# Designing a nanobody against a putative pterin-4-alpha-carbinolamine dehydratase

A surface that mixes carboxylates with nonpolar side chains poses a chemical problem: a binder must cover the greasy parts while offering partners to the charges it shields from water. The target here, a putative pterin-4-alpha-carbinolamine dehydratase from Verrucomicrobiota, presents such a surface, built mostly from helices. The binder is a nanobody (VHH). All structures and binding effects described here come from computation, not measurement.

Target sequence: MSELLDPSEREELSKRFPEWDIDERRMTRTFEFDDFMEGVDFVNLLADVAEKAGHHPDIDIRYRRVTAVLTTHDAGGLTESDAEMAQRINHLAG

Starting nanobody: EVQLLESGGGLVQPGGSLRLSCAASGFPINRYIMYWVRQAPGKGPEWVSTIRPLSGITYYADSVKGRFTISRDNSKNTLYLQMNSLRAEDTAVYYCAKKNWGAPSGLLEYRGQGTLVTVSS

Predicted structure:
């Protein structure tokens, strides 16, 4: 459904989302927490947001670090769905 | 947009009790780590108590453990601190605070204006 963002749109995405590392194919943000259980609590809230949006990041938990990776697999790169989810994740992070 | 408003402070005798309230707006309190911090005159801020999101697990500083209870009412979006067996050393301005996810602990970064508790000796 969503179309790939063109290079100009990806450049604007980097300005909108300075918290995220953005390349041609994906957006990545790593969160670091005071302890492991804080990270797990965040992941549960993130999962709820993703489920309600119908768009799910790849989530990696390494002790006190949680990394979220956004991409639209069917499109082979970034779409507006990834941008929308990044906004929701940023809002959750507060 | 995010606002925290503490209330319930006042003058109380040693051994007395007070219940502090923190009305939150702009965010649901059960989705964030919430905590109480106090600042006595001429001293730096001191962490008092924490309540975790979802599970509601609570933690207390040794100085208040067994005397203070943190709680929340999600339907009113309000955090509470029940303070029993108050002592002169509990005299302070009490602040509630919200911790943003992934931010380092900033004891006073996301807090209200505070409510003064005075325990007369």
């Amino acid at each position: 459904m969503s179309e790939l963002l063109d290079p100009s749109e990806r450049e604007e995405l980097s300005k909108r989302f300075p918290e995220w590392d953005i390349d041609e194919r994906r957006m990545t943000r790593t969160f670091e927490f005071d302890d492991f259980m804080e990270g797990v609590d965040f992941v549960n809230l993130l999962a709820d947001v993703a489920e309600k949006a119908g768009h799910h990041p790849d989530i990696d938990i390494r002790y006190r670090r949680v990394t979220a990776v956004l991409t639209t697999h069917d499109a082979g790169g970034l779409t507006e769905s990834d941008a929308e989810m990044a906004q929701r994740i940023n809002h959750l992070a507060g | 947009e995010v606002q925290l408003l503490e209330s319930g402070g006042g003058l109380v005798q040693p051994g007395g009790s007070l219940r502090l309230s923190c009305a939150a707006s702009g965010f649901p309190i059960n989705r964030y780590i919430m905590y109480w911090v106090r600042q006595a005159p001429g001293k730096g801020p001191e962490w008092v108590s924490t309540i975790r999101p979802l599970s509601g697990i609570t933690y207390y500083a040794d100085s208040v453990k067994g005397r203070f209870t943190i709680s929340r009412d999600n339907s009113k979006n309000t955090l509470y601190l029940q303070m029993n067996s108050l002592r002169a050393e509990d005299t302070a301005v009490y602040y509630c605070a919200k911790k943003n996810w992934g931010a380092p602990s900033g004891l006073l970064e996301y807090r209200g204006q505070g409510t003064l508790v005075t325990v007369s000796s």

Numbering is sequential along each chain and follows no antibody scheme. In the starting model, the binder's W101, in CDR3, lies against target F33, E38, D41, F42, L45 and A93. Binder K99 forms salt bridges with target D34 and E38, and binder R52, in CDR2, with target D35 and D41. Each design is made from the current lead and compared with it.

1. Note on I33Y: predicted binding goes up. The CDR1 isoleucine touches only target E38. Tyrosine keeps that contact and also reaches target D41, resting against it and forming a hydrogen bond. A longer side chain tipped with a donor appears to suit this acidic patch. This design becomes the current lead.

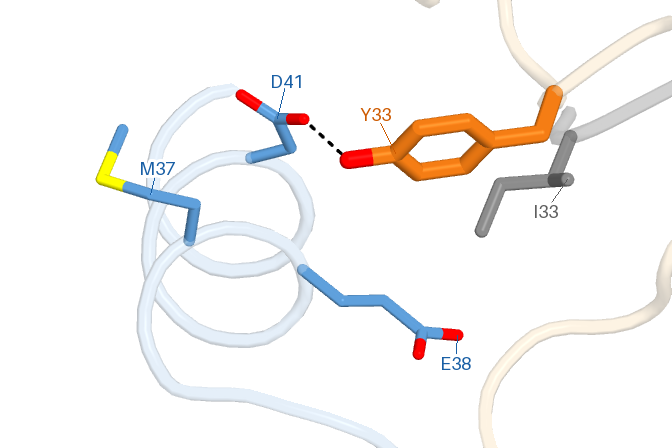
I33Y, with the old side chain in gray, the new one in orange and target M37, E38 and D41 in blue. Throughout, dashed lines are the polar contacts of just the one model drawn; the description keeps to bonds found in a majority of the models.

2. The predicted effect of Y33H+R52H on affinity is detrimental. H33 makes no steady contact, while H52 replaces the salt bridge to target D41 with a hydrogen bond and packing. Histidine is shorter than either original residue and usually neutral, so either mutation could be responsible.

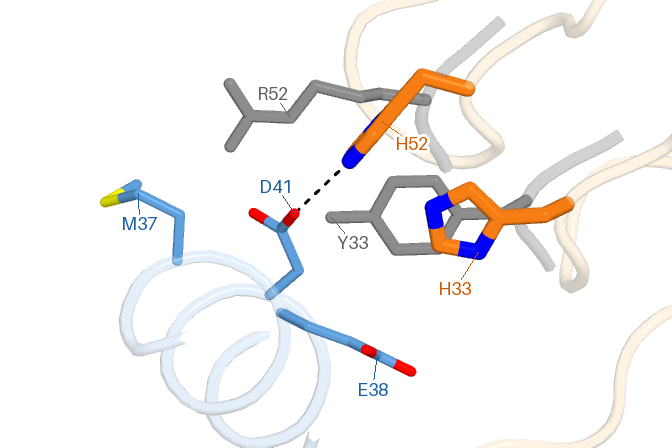
Y33H+R52H beside target M37, E38 and D41.

3. When N30D+Y33L+S105A is put into the binder, predicted affinity falls sharply. No reliable bound model emerges. Leucine cannot reproduce the hydrogen bond from Y33 to target D41, but the starting isoleucine also lacks it, so this alone hardly explains so large a drop.

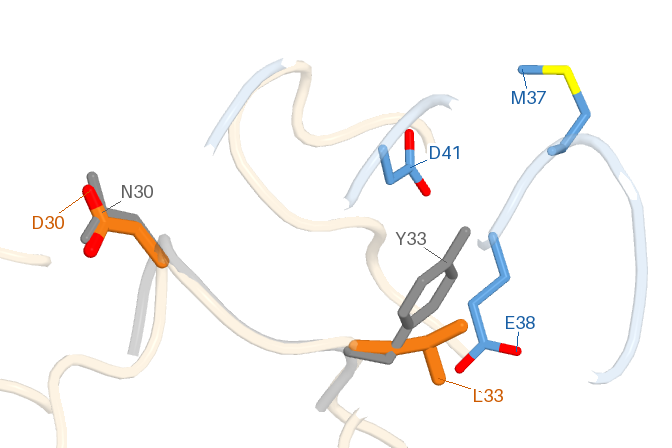
Y33L and N30D, shown with target M37, E38 and D41.

4. If R31Y+Y33I+S105A is made, the nanobody is expected to bind worse. In CDR1, Y31 trades arginine's salt bridge with target D48 for hydrogen bonds to target D48 and K52. A105, in CDR3, retains the backbone hydrogen bond to target D34. Restoring I33 gives up that position's bond to target D41, a likely cost given design 1, although binder W101 also loses its backbone bond to target A93.

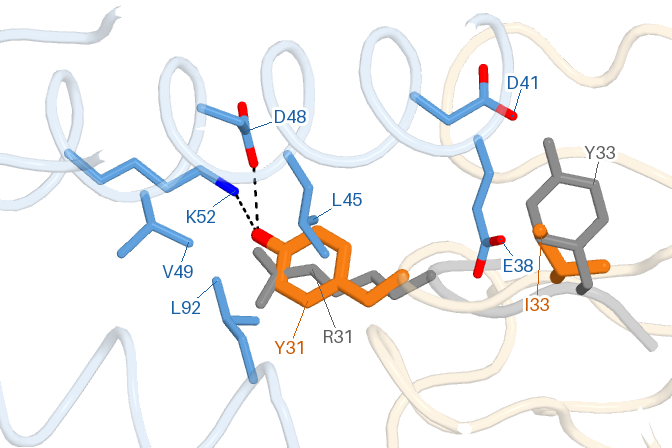
R31Y and Y33I, shown with target E38, D41, L45, D48 and K52.

5. For R31Y+W101F+S105R, the prediction is no real difference in affinity. F101 keeps much of tryptophan's packing but loses target L92 and A93. Y31 hydrogen-bonds to target D48, and R105 forms a salt bridge with target D35. Gains and losses may cancel, and the current lead stands.

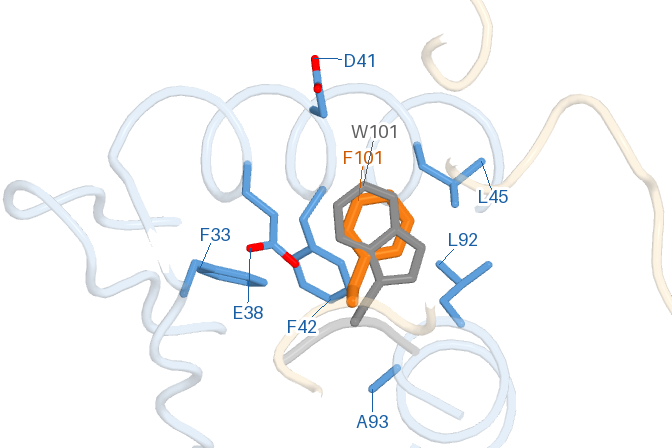
W101F among target F33, E38, D41, F42, L45, L92 and A93.

6. Note on S105R alone: predicted binding stays put. Serine's backbone hydrogen bond to target D34 disappears, and arginine only grazes that residue. Extra positive charge near an acidic loop seems insufficient by itself, and the mutation is not kept.

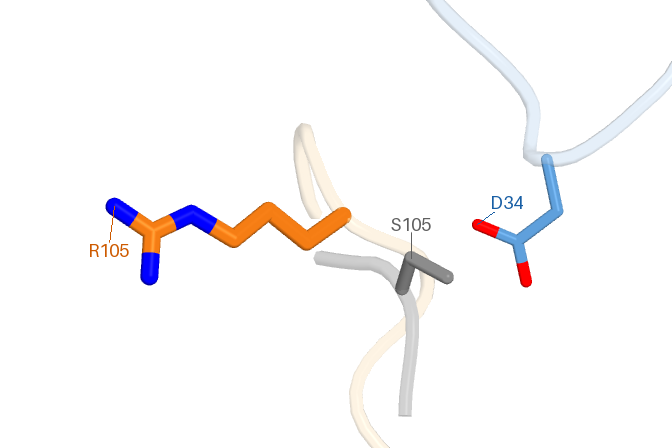
S105R beside target D34, with the old binder superimposed on the new pose.

7. The computed effect of W101N+S105K on affinity is unfavorable. N101 still reaches target F42, L92 and A93 but gives up F33, E38, D41 and L45, while K105 merely rests against target D34. A small polar amide probably leaves too much of the nonpolar patch uncovered.

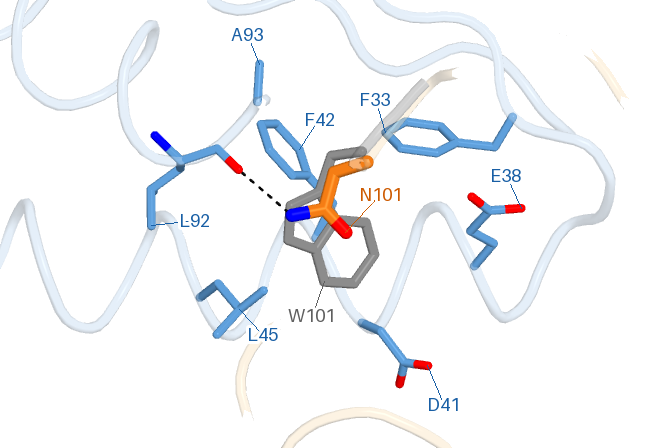
W101N among target F33, E38, D41, F42, L45, L92 and A93.

8. With Y32V+Y33R+P104H in the binder, predicted affinity falls steeply. The complex cannot be modelled with confidence. Valine lacks the hydroxyl available to Y32 for bonding to the backbone of target L92, and R33 replaces the ring lying on target E38 and D41. Losing the CDR3 proline could also alter that loop's shape, and these effects cannot be separated.

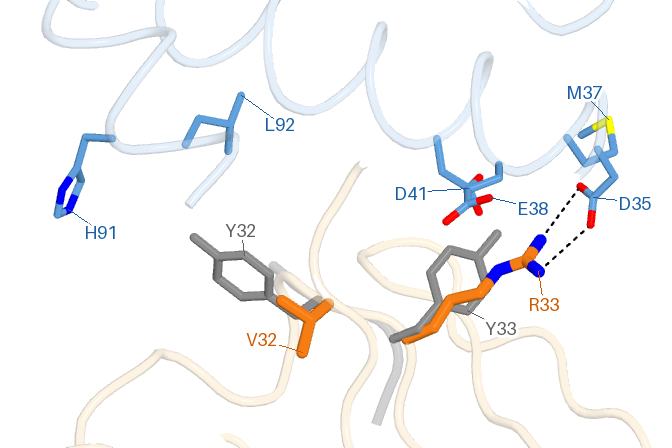
Y33R and Y32V, shown with target E38, D41, H91 and L92.

9. If R31M+K99Y+A103N is made, the nanobody is predicted to bind far worse. Its placement becomes uncertain. In the current lead, R31 pairs with target D48 and K99 with target D34 and E38, whereas A103 only brushes D34. Removing both positive charges from a largely acidic interface is a plausible cause.

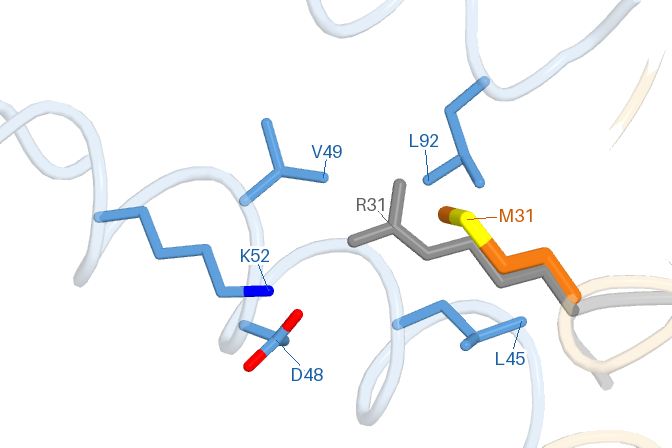
R31M near target L45, D48, V49, K52 and L92.

10. The computed reading of R52Y is a loss in affinity. Tyrosine makes only glancing contact with target D35, M37 and D41. The salt bridge to D41 is gone, as is the packing of binder P53 against it. This single mutation suggests that position 52 benefits from arginine's charge and reach.

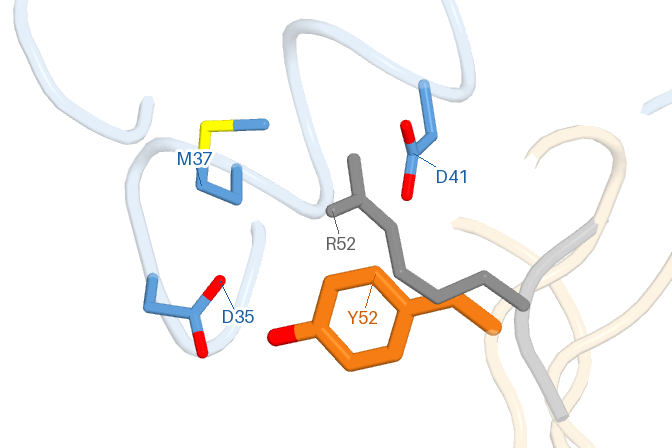
R52Y beside target D35, M37 and D41.

11. Note on R52H+P53Y+S105H: predicted binding goes down. Y53 lies against target D41 and L45, and H105 hydrogen-bonds to target D34. However, H52 again offers target D41 a hydrogen bond in place of a salt bridge, and binder R31 and L54 lose contact with target L45. The new ring may simply displace its neighbors.

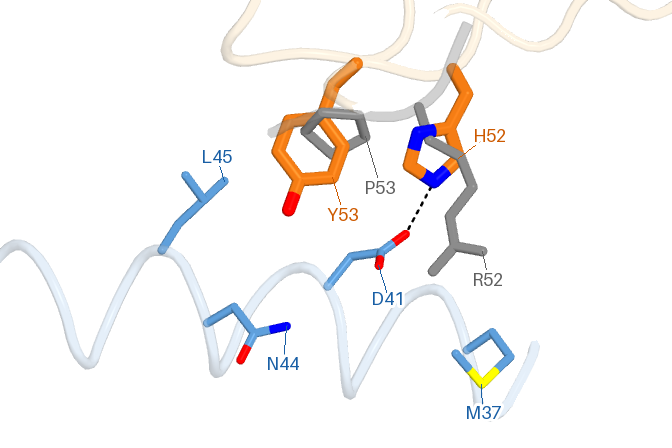
P53Y and R52H, shown with target M37, D41, N44 and L45.

12. The expected effect of P53F+L54I on affinity is strongly detrimental. In the current lead, these CDR2 residues cover target D41, N44 and L45. Replacing a rigid proline and adding a β-branched neighbor could distort the loop, but there is no dependable structure to confirm this.

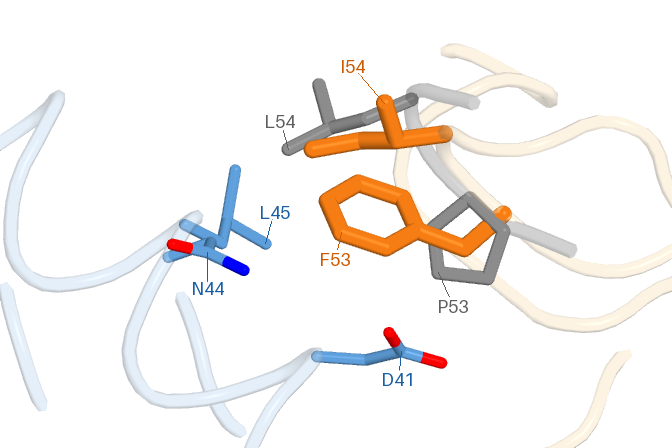
P53F+L54I beside target D41, N44 and L45.

13. When Y32A+L54T+W101P is introduced, predicted affinity drops greatly. No convincing complex results. All three side chains shrink, which probably strips contacts from around target F42, L45 and L92. Proline also lacks a backbone NH and may reshape CDR3.

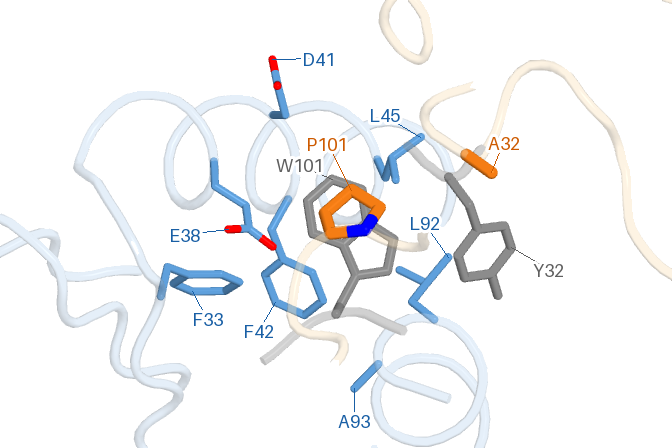
W101P and Y32A, shown with target F33, F42, L45, L92 and A93.

14. If N30D+R31Y+S105R is made, the nanobody is expected to bind better. Y31 lies against target L45, V49 and L92 and hydrogen-bonds to D48, without placing a positive charge beside target K52 as arginine does. R105 pairs with target D35, while D30 has no steady contact. Better packing and reduced repulsion at position 31 may help, with any such benefit masked in designs 4 and 5, but no design isolates R31Y. All three mutations join Y33 in the current lead.

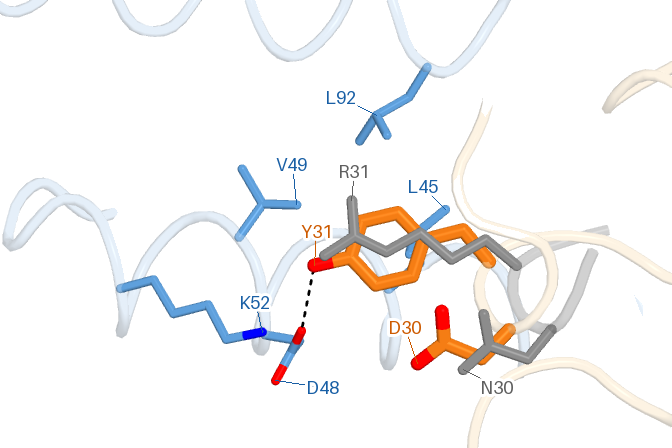
R31Y and N30D, shown with target L45, D48, V49, K52 and L92.

15. For G102A+L107S, the prediction is a gain in affinity. In CDR3, glycine's backbone hydrogen bond to target E38 gives way to one between A102 and the backbone of target A93, with added packing there. S107, like the leucine before it, makes no steady contact. Contacts lost in design 14 return: binder L54 with target L45, binder K99 with target D34, and binder N100 with target G94. The pair may seat the loop better, and both are carried forward.

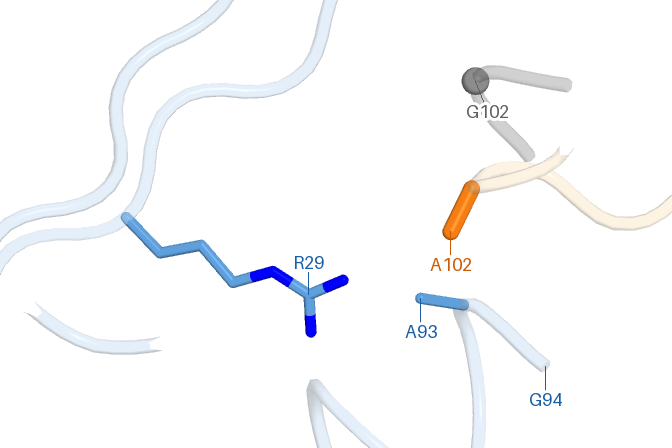
G102A near target R29, A93 and G94, with the old binder superimposed on the new pose.

16. Note on Y32I+W101M: predicted binding goes far down. The model finds no trustworthy arrangement. Both original rings touch target L92, and W101 also spans target F33, F42 and L45. Since the replacements are nonpolar, hydrophobicity alone seems unable to substitute for the shape and hydrogen bonding of this pair.

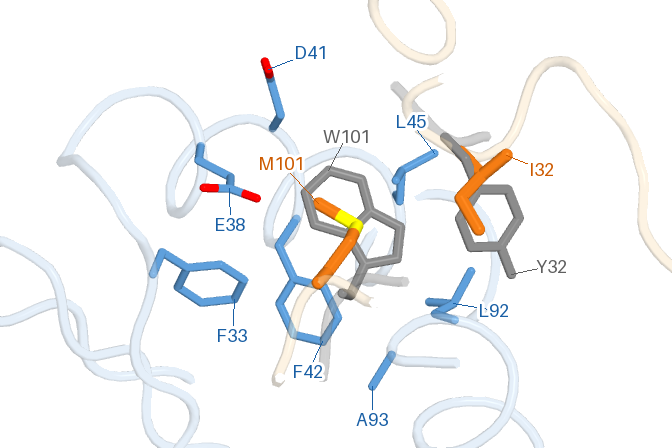
W101M and Y32I, shown with target F33, F42, L45, L92 and A93.

17. The predicted effect of Y31Q+W101L+R105Y on affinity is severely detrimental. The binding geometry is again unresolved. Leucine probably covers less of the nonpolar patch than tryptophan, but the contacts of Y31 with target L45, D48 and K52, and of R105 with target D34, are also at stake. The current lead stands.

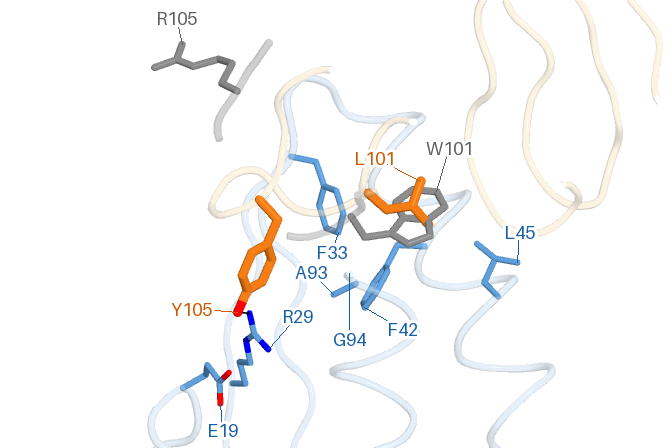
W101L and R105Y, shown with target R29, F33, F42, L45 and A93.

The best design overall is design 15, which carries N30D+R31Y+I33Y+G102A+S105R+L107S. It is predicted to bind far better than the starting nanobody, with moderate confidence in the modelled interface.

Final nanobody: EVQLLESGGGLVQPGGSLRLSCAASGFPIDYYYMYWVRQAPGKGPEWVSTIRPLSGITYYADSVKGRFTISRDNSKNTLYLQMNSLRAEDTAVYYCAKKNWAAPRGSLEYRGQGTLVTVSS

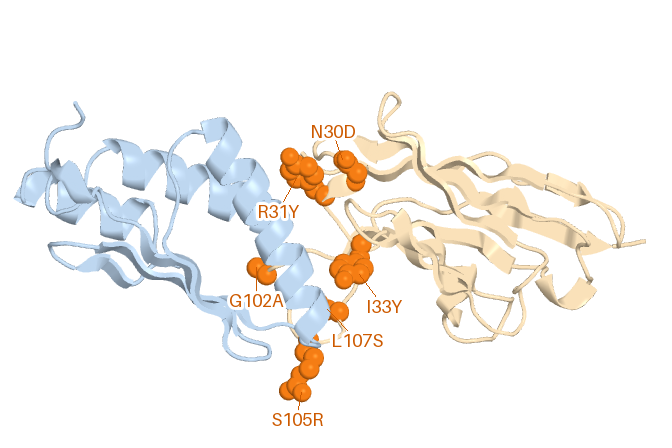
The final complex, with the target in pale blue, the binder in pale orange and the side chains that differ from the start as orange spheres.

The predictions favor a large aromatic residue at binder position 101, covering target F33, F42, L45 and L92. Tryptophan is retained there, and phenylalanine is tolerated in one combination. Beside it, they favor partners for the target's acids: binder Y33 and R52 for D41, the preferences best supported by single mutations, and binder K99 for D34 and E38.

On the weaker evidence of combined mutations, they favor binder Y31 between target D48 and K52, binder Y32 and A102 along the backbone of target L92 and A93, and an intact P53 and L54 in CDR2. Binder position 105 accepts serine or arginine. The changes to avoid are removing the positive charge at binder position 52 and probably 99, shortening Y33, and replacing the rings at 32 and 101 with nonaromatic side chains.